User: The target is a rhodanese-like domain-containing protein from Pseudomonadota. Where does this antibody Fv sit on it?

Target: MKRSITPSELAKRLETGGAPLILDVRRTEDAQADPSQVPGAEGRDPTEAEVWAAELPPDREVVIYCKHGRSISNTVLETLQARGVNACFIEGGLTAWNEAADDKPHVEKS

Starting Fv: VH: QVQLQQSGGGSVKPGGSLKLSCSASGFTYNDLASSWVRQTPEKRLEWVASMLTPKRIHYPDTVKGRFTISRDTVKNIVYLQMSSLRSEDTAMYYCVRLVQDIRYWGQGTTVTVSS VL: DVLLTQTPLSLPVSLGEQASISCRSSQSLLDSYGDNLLEWYLQKPGQSPKLLIYKASNRASGVPDRFSGSGSGTDFTLKISRVEAEDLGIYYCFQSYSNIWTFGGGTKLEIK

A model of the two together, with the target as the first chain:
Amino acid sequence: MKRSITPSELAKRLETGGAPLILDVRRTEDAQADPSQVPGAEGRDPTEAEVWAAELPPDREVVIYCKHGRSISNTVLETLQARGVNACFIEGGLTAWNEAADDKPHVEKS
Amino acid sequence: QVQLQQSGGGSVKPGGSLKLSCSASGFTYNDLASSWVRQTPEKRLEWVASMLTPKRIHYPDTVKGRFTISRDTVKNIVYLQMSSLRSEDTAMYYCVRLVQDIRYWGQGTTVTVSS
Amino acid sequence: DVLLTQTPLSLPVSLGEQASISCRSSQSLLDSYGDNLLEWYLQKPGQSPKLLIYKASNRASGVPDRFSGSGSGTDFTLKISRVEAEDLGIYYCFQSYSNIWTFGGGTKLEIK
């Protein structure tokens, strides 16, 4: 798996069978300020990544995100990868996800 | 257990309108991917609408401008509003919901368009 | 649109024999993550379609290991190693690579 995934790429995978496990690893204050989530996401405390990573299904692909896809996402990703988890983060985090427009249909005007 | 219950089908004349409903029970994944698939009398399957979020909705050209997918996340219902119906829209309509990594299909609702 | 062509249209088999169904796509279904966005469904008589295989080769939960999917890019195959009576029905391939999702025309598996 690549180190990161774009919002558009993730949207496609969320529409396909075998969708990845989505983990919201934002700091508590950021999650409270914006309670929206990527579809199907489960919240996880980024400071407890060593603990909850051990509980992840061993064969499941994992996508994580924080607010902007920066230091928290990289730190949590490193923790997951050190445990052998097949994981990546959302490029630009929840901010980029919320700003993404629909993919244009290949044959129509929007 | 997730269960999808469909309603709203029936017979209409060409040019008519129908609204199909698909209610979900057994879990609270109201914001997950939703779609509608129809099966023609010849048993061909055709995807006619998909929605991941209100900003990510797609239709094939055959129904675009005539069909609208929508949802009520409070009631956990997905709709298909069909307008300007044609005889070729006659089919069994299935709602399909992706809940985590499992696709659930409703029981199907028959739509017949004939004069 | 992505055209999916299934062959054969009808596949009579004896119980216990292997069945093989082909799906050919008019364009590659391989994404930038190395996944082929192709699924296989079975519709048994009187039932809704059910997912068998996702991403070309992964069995969905609860699907017996006699079902296997293979292929990449444009050519895909579903195999049933020992056909059982409960395997009868119509098989469809399906792609979600494009924003306009399409199904193959179907293959009816039936007992001789």

Model: It covers the target helix around Lys12 to Thr16, nearby loops, and the helix carrying Trp97. The structures are modelled, so every binding effect is a prediction rather than a measurement. HC and LC mark the binder's heavy and light chains, each numbered sequentially.

User: What does LC serine 96 to glycine do?

Model: Computed binding goes down. LC Ser96 makes a backbone hydrogen bond to target Lys12, whereas glycine only grazes target Glu15. Extra flexibility may unsettle the loop.

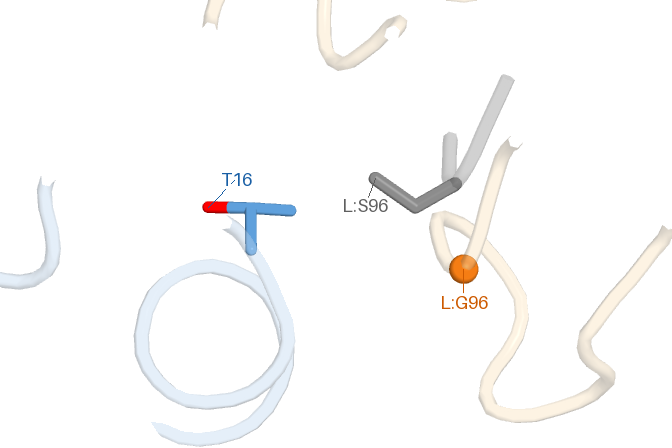
LC serine 96 to glycine near target Thr16, with old side chains gray, new ones orange and target residues blue. Only one of the repeated predictions is pictured each time, with dashes for its possible hydrogen bonds; the text follows the consensus of the predictions, so the two can differ.

User: And HC isoleucine 57 to lysine?

Model: Predicted binding holds about level. The backbone hydrogen bond to target Asp102 disappears and lysine finds no partner. The pose shifts, and new packing elsewhere may compensate. The starting design remains the current lead.

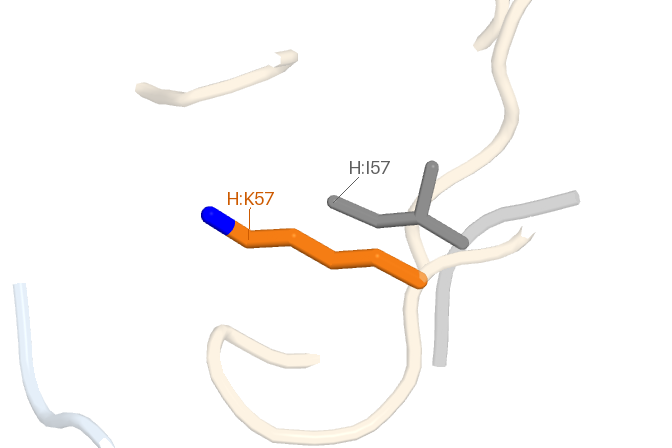
HC isoleucine 57 to lysine, with no target residue close enough to draw.

User: What about LC serine 32 to aspartate, tyrosine 33 to arginine and serine 96 to isoleucine?

Model: The modelled interaction is about as strong. In a shifted pose, LC positions 32 and 33 lose their hydrogen bonds to target Glu9, and LC Arg33 lies against target Arg13. LC Ile96 trades the bond to target Lys12 for packing against Thr16.

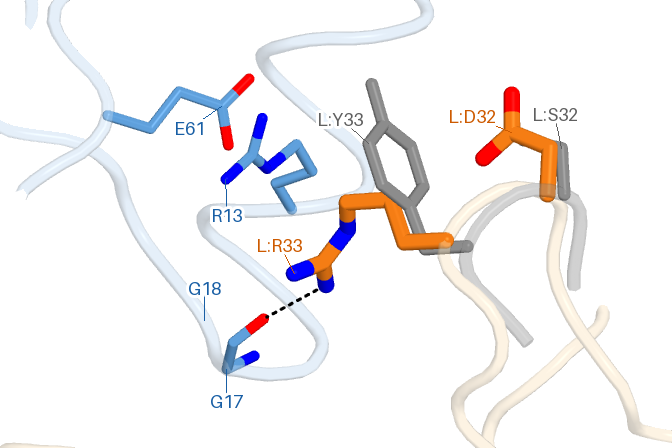
LC tyrosine 33 to arginine and serine 32 to aspartate near target Arg13 and Glu61, with the old binder overlaid on the new pose.

User: HC arginine 103 to glutamate, with LC aspartate 31 to asparagine and serine 96 to glutamate?

Model: A large predicted loss follows, with no reliable pose. The original residues bond to target Glu15, Arg13 and Lys12, respectively. Added acids might repel target Glu15, but no single substitution can be blamed.

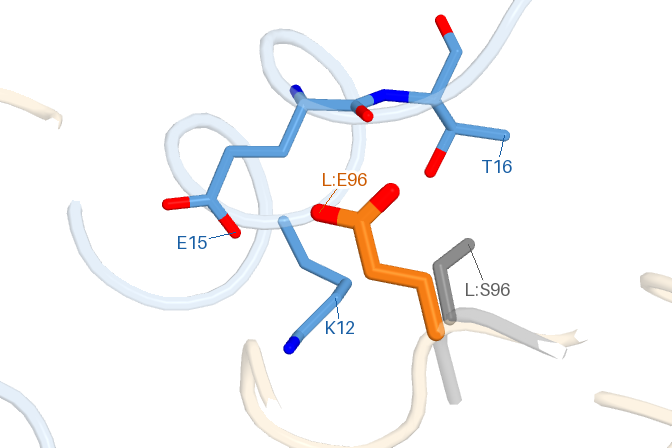
LC serine 96 to glutamate, overlaid on the earlier pose near target Lys12, Glu15 and Thr16.

User: HC leucine 32 to tyrosine and arginine 56 to tyrosine, plus LC asparagine 99 to glycine?

Model: The modelled interaction gets weaker. HC position 32 moves from target Pro39 to Gly40. HC Tyr56 still meets target Ala11 but loses the bond to Asp102, while LC Gly99 gives up a hydrogen bond to target Lys12.

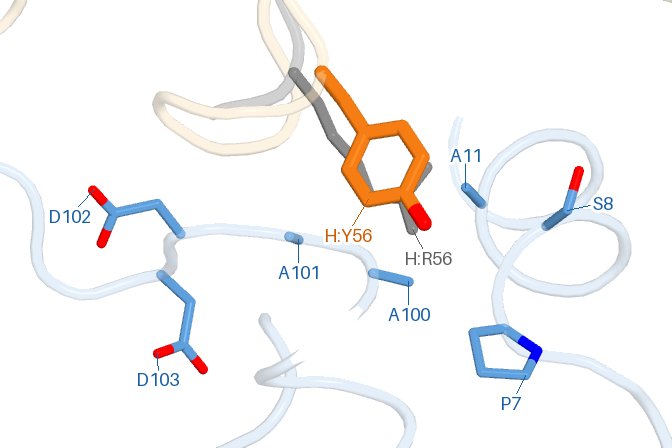
HC arginine 56 to tyrosine near target Ala11 and Asp102.

User: How does LC serine 96 to phenylalanine fare?

Model: Computed binding goes down sharply. The backbone bond to target Lys12 survives and the ring reaches Thr16, but LC Ser32 and Tyr33 lose hydrogen bonds to the target. The bulky ring may displace their loop.

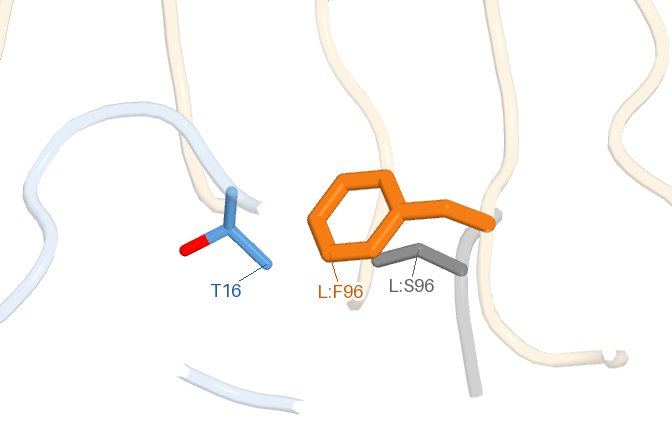
LC serine 96 to phenylalanine beside target Thr16.

User: HC arginine 56 to asparagine?

Model: That is a predicted loss. Arginine rests against target Ala11 and bonds through its backbone to target Asp102. Asparagine, perhaps too short here, only brushes target Ala11 and Glu15.

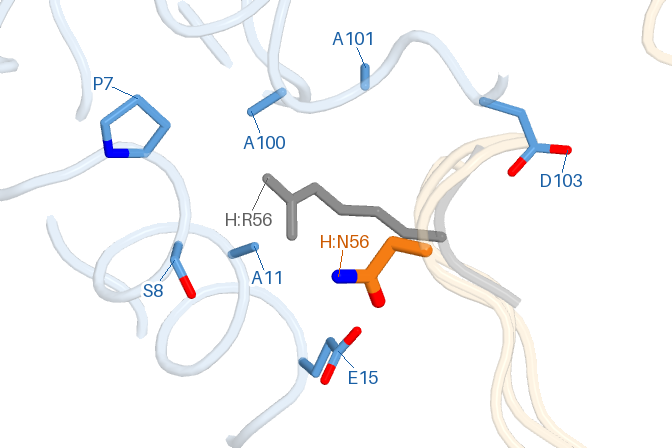
HC arginine 56 to asparagine near target Ala11 and Glu15.

User: HC leucine 98 to lysine, with LC tyrosine 33 to glutamate and asparagine 99 to lysine?

Model: The modelled interaction gets far weaker, and the pose is uncertain. The replaced residues contact target Glu15, Glu9 and Lys12, respectively. Placing LC Glu33 near target Glu9 could cause repulsion, though this design cannot isolate that.

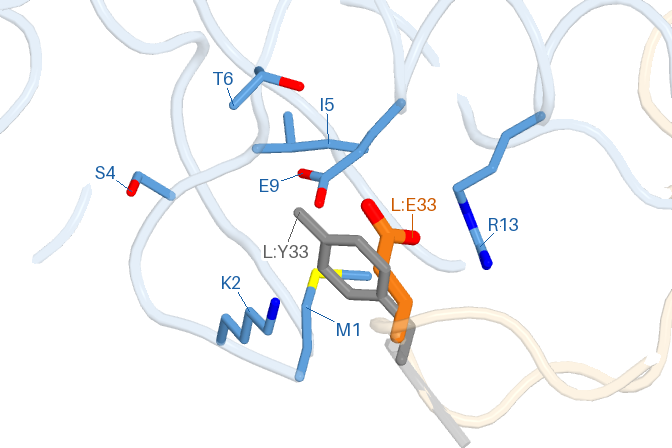
LC tyrosine 33 to glutamate, overlaid on the earlier pose near target Lys2, Glu9 and Arg13.

User: HC tyrosine 29 to glutamine, with LC serine 96 to isoleucine and asparagine 99 to lysine?

Model: Computed binding goes up, and all three substitutions enter the current lead. HC Gln29 meets target Gly40, where tyrosine had no lasting contact. Both LC positions give up hydrogen bonds to target Lys12, but LC Ile96 settles against target Thr16, whose methyl group plausibly suits a nonpolar neighbour. Their separate contributions are unknown.

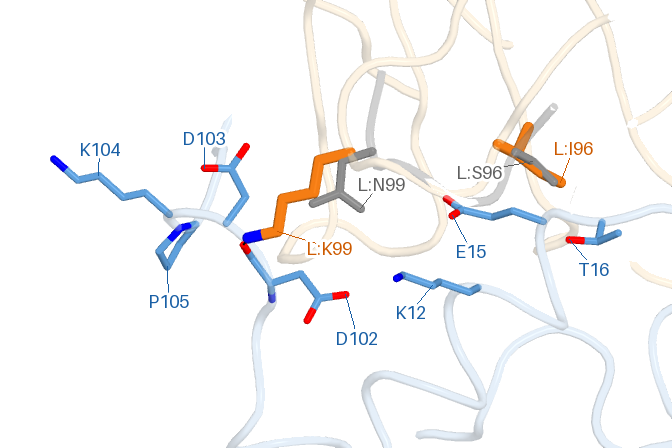
LC serine 96 to isoleucine and asparagine 99 to lysine near target Lys12, Thr16 and Asp103.

User: HC glutamine 29 to tyrosine, with LC glutamate 39 to threonine and tryptophan 101 to asparagine?

Model: The predicted loss is large, and no dependable pose emerges. In the current lead, these residues touch target Gly40, bond to the Gly17 backbone and lie against Glu15, respectively. Removing those supports together may be too much.

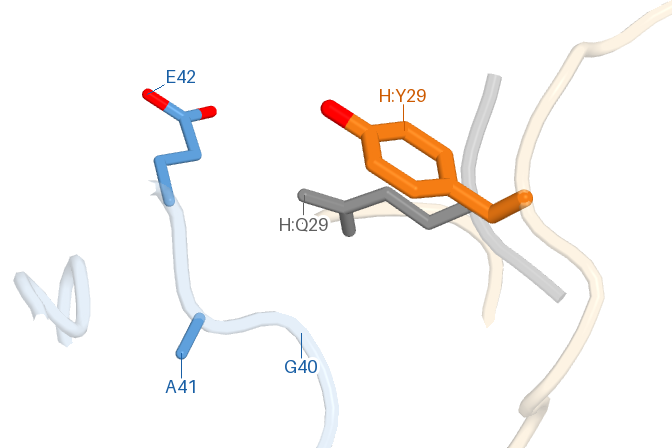
HC glutamine 29 to tyrosine, overlaid on the earlier pose near target Gly40 and Glu42.

User: HC glutamine 29 to tyrosine, now with LC leucine 37 to tyrosine and tyrosine 97 to arginine?

Model: Computed binding goes far down. HC position 29 loses target Gly40, although LC Tyr37 keeps target Lys12 and adds Thr16. LC Arg97 loses a backbone bond to target Lys12, whose positive charge may repel it.

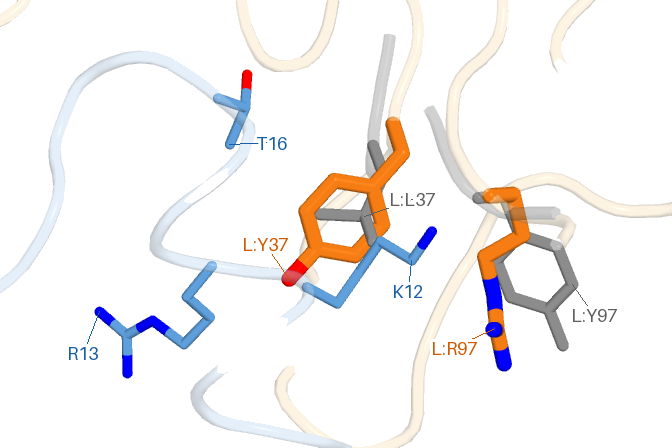
LC leucine 37 to tyrosine and tyrosine 97 to arginine near target Lys12, Arg13 and Thr16.

User: HC threonine 53 to isoleucine, tyrosine 59 to glutamine and arginine 103 to lysine?

Model: The modelled interaction gets much weaker. HC position 53 loosens against target Pro39, and HC position 59 has no stable contact either way. HC Lys103 keeps the bond to target Glu15's backbone and adds Thr16. These modest changes don't explain so large a drop.

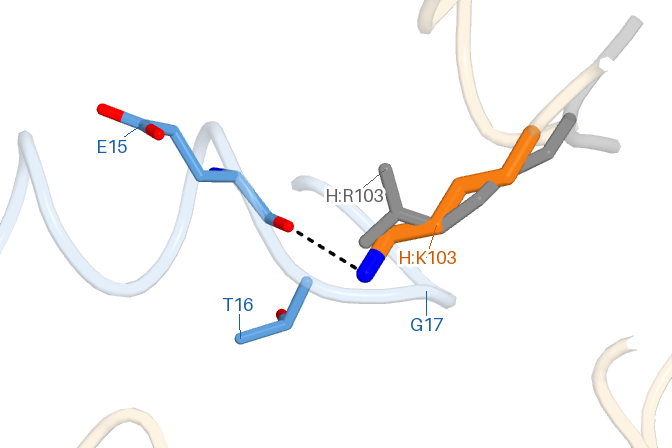
HC arginine 103 to lysine near target Glu15, Thr16 and Gly17.

User: What about HC arginine 56 to tyrosine alone?

Model: It brings a predicted loss. In the current lead, arginine lies against target Trp97 and Ala101 and hydrogen-bonds to the Trp97 backbone. Tyrosine touches target Ala11 and Ala101 but misses Trp97, suggesting that arginine's flexible reach and donor groups matter.

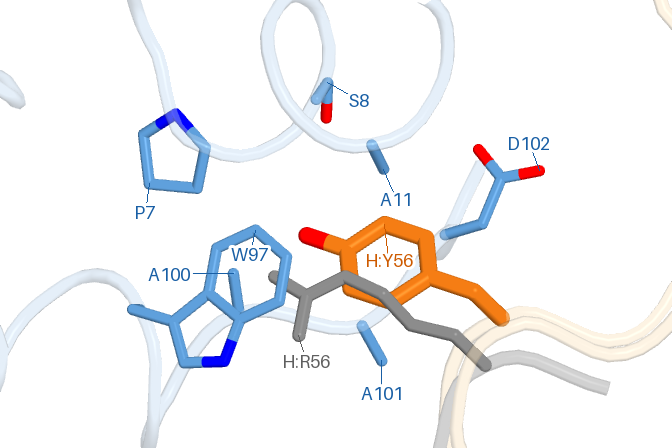
HC arginine 56 to tyrosine near target Ala11, Trp97 and Ala101.

User: LC lysine 55 to asparagine?

Model: Computed binding goes down. Asparagine removes a positive charge near target Arg13, but also most of the packing against Thr16. That packing may be worth more than the repulsion costs.

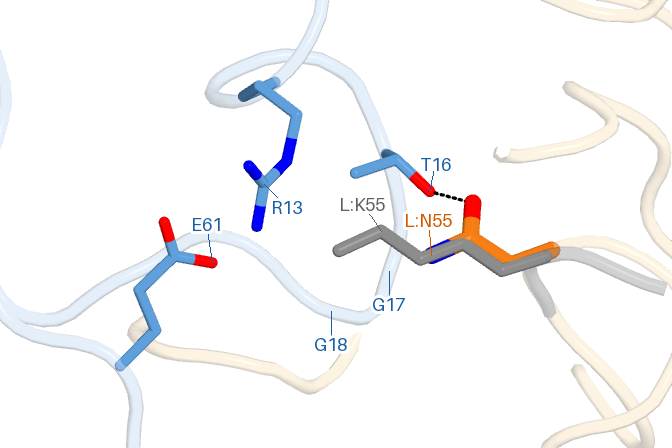
LC lysine 55 to asparagine near target Arg13, Thr16 and Glu61.

User: HC glutamine 29 to serine, lysine 55 to tyrosine and arginine 56 to tryptophan?

Model: This design shows a large predicted loss. HC Ser29 loses target Gly40, and HC position 55 moves from target Ala101 to Pro105. HC Trp56 spreads across target Ser8, Ala11, Ala100 and Ala101 but lacks the Trp97 bond. Broader packing apparently fails to compensate.

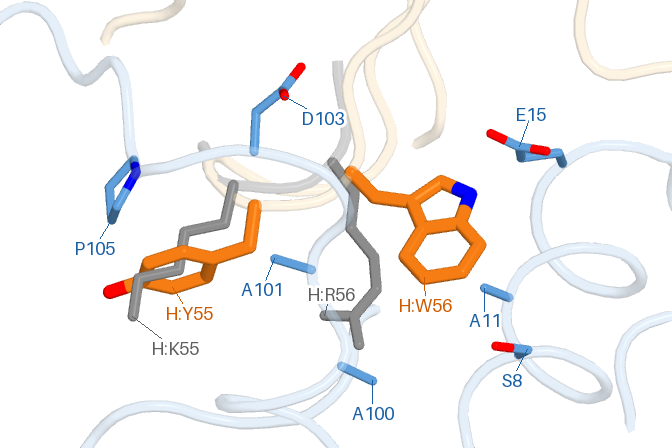
HC arginine 56 to tryptophan and lysine 55 to tyrosine near target Ala11, Ala101 and Pro105.

User: LC tyrosine 33 to arginine alone?

Model: The modelled interaction gets stronger, making this the current lead. Like tyrosine, arginine bonds to the target's Ser4 backbone and lies against Ile5 and Glu9. It adds a salt bridge to target Glu9, which may outweigh repulsion from nearby Lys2 and Arg13.

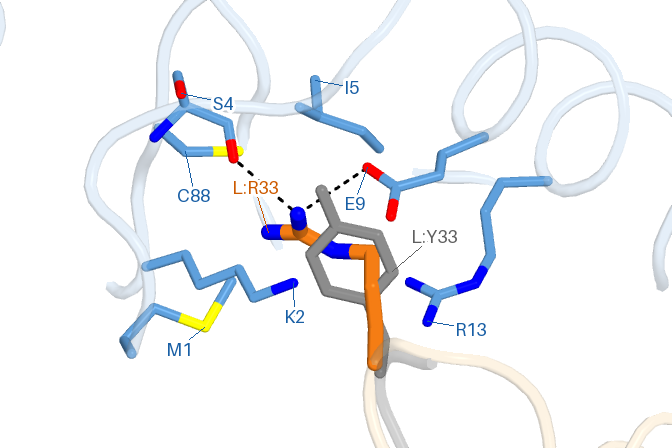
LC tyrosine 33 to arginine near target Ser4, Glu9 and Arg13.

User: LC tyrosine 97 to histidine?

Model: Computed binding is essentially unchanged, so the current lead stays. Either residue only skims target Lys12.

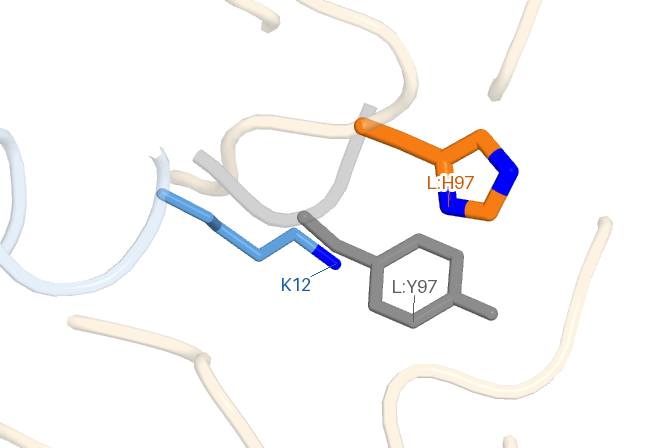
LC tyrosine 97 to histidine beside target Lys12.

User: LC serine 32 to aspartate, tyrosine 97 to histidine and isoleucine 100 to proline?

Model: Together they give a predicted gain and are kept. The pose shifts: LC His97 makes a backbone hydrogen bond to target Lys12, and LC Lys99 gains a salt bridge to target Glu15. LC Asp32 replaces a hydrogen bond to target Glu9 with a seemingly unfavorable pairing of like charges. LC position 100 has no lasting contact before or after, though proline might stiffen its loop. No substitution can take sole credit.

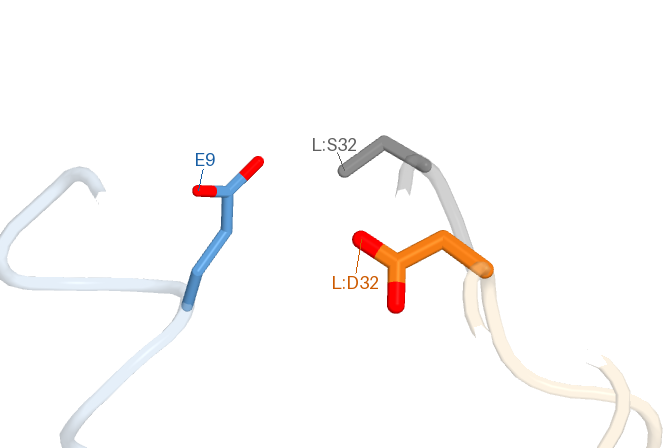
LC serine 32 to aspartate beside target Glu9.

User: Which design is best overall?

Model: This last one, whose predicted binding is far stronger than the start's. It carries HC Gln29 and LC Asp32, Arg33, Ile96, His97, Lys99 and Pro100.

Final Fv: VH: QVQLQQSGGGSVKPGGSLKLSCSASGFTQNDLASSWVRQTPEKRLEWVASMLTPKRIHYPDTVKGRFTISRDTVKNIVYLQMSSLRSEDTAMYYCVRLVQDIRYWGQGTTVTVSS VL: DVLLTQTPLSLPVSLGEQASISCRSSQSLLDDRGDNLLEWYLQKPGQSPKLLIYKASNRASGVPDRFSGSGSGTDFTLKISRVEAEDLGIYYCFQIHSKPWTFGGGTKLEIK

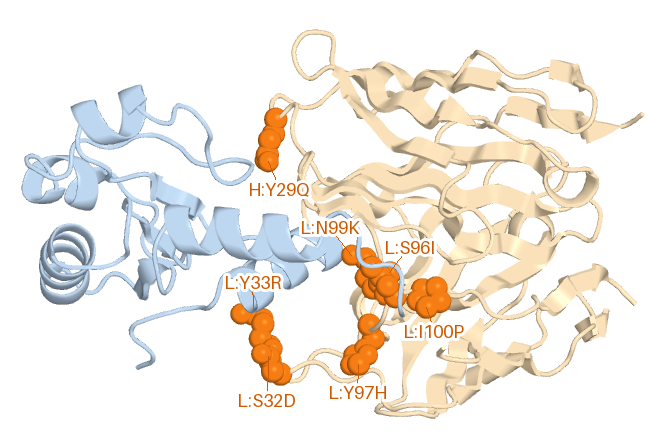
The final complex, with the target pale blue, the binder pale orange and side chains that differ from the start as orange spheres.

User: What does this target want from a binder?

Model: The predictions favor nonpolar packing along the target helix: HC Leu52 against target Ala11 and Leu14, and HC Leu98 with LC Leu37, Ile96 and Trp101 around target Glu15 and Thr16.

Around that core, they favor long polar side chains. HC Arg56 and Arg103 bond to the target backbone at Trp97 and Glu15, HC Gln29 reaches target Gly40, and LC Lys99 pairs with target Glu15. LC Arg33 also finds a target acid, first Glu9 and then Glu61 in the final pose. Several of these preferences rest only on contacts or combined substitutions.

The predictions disfavor glycine or phenylalanine at LC 96, asparagine at LC 55, and asparagine or tyrosine at HC 56. They tolerate some like-charge neighbours, but give little support for bulk that adds packing at the cost of existing hydrogen bonds.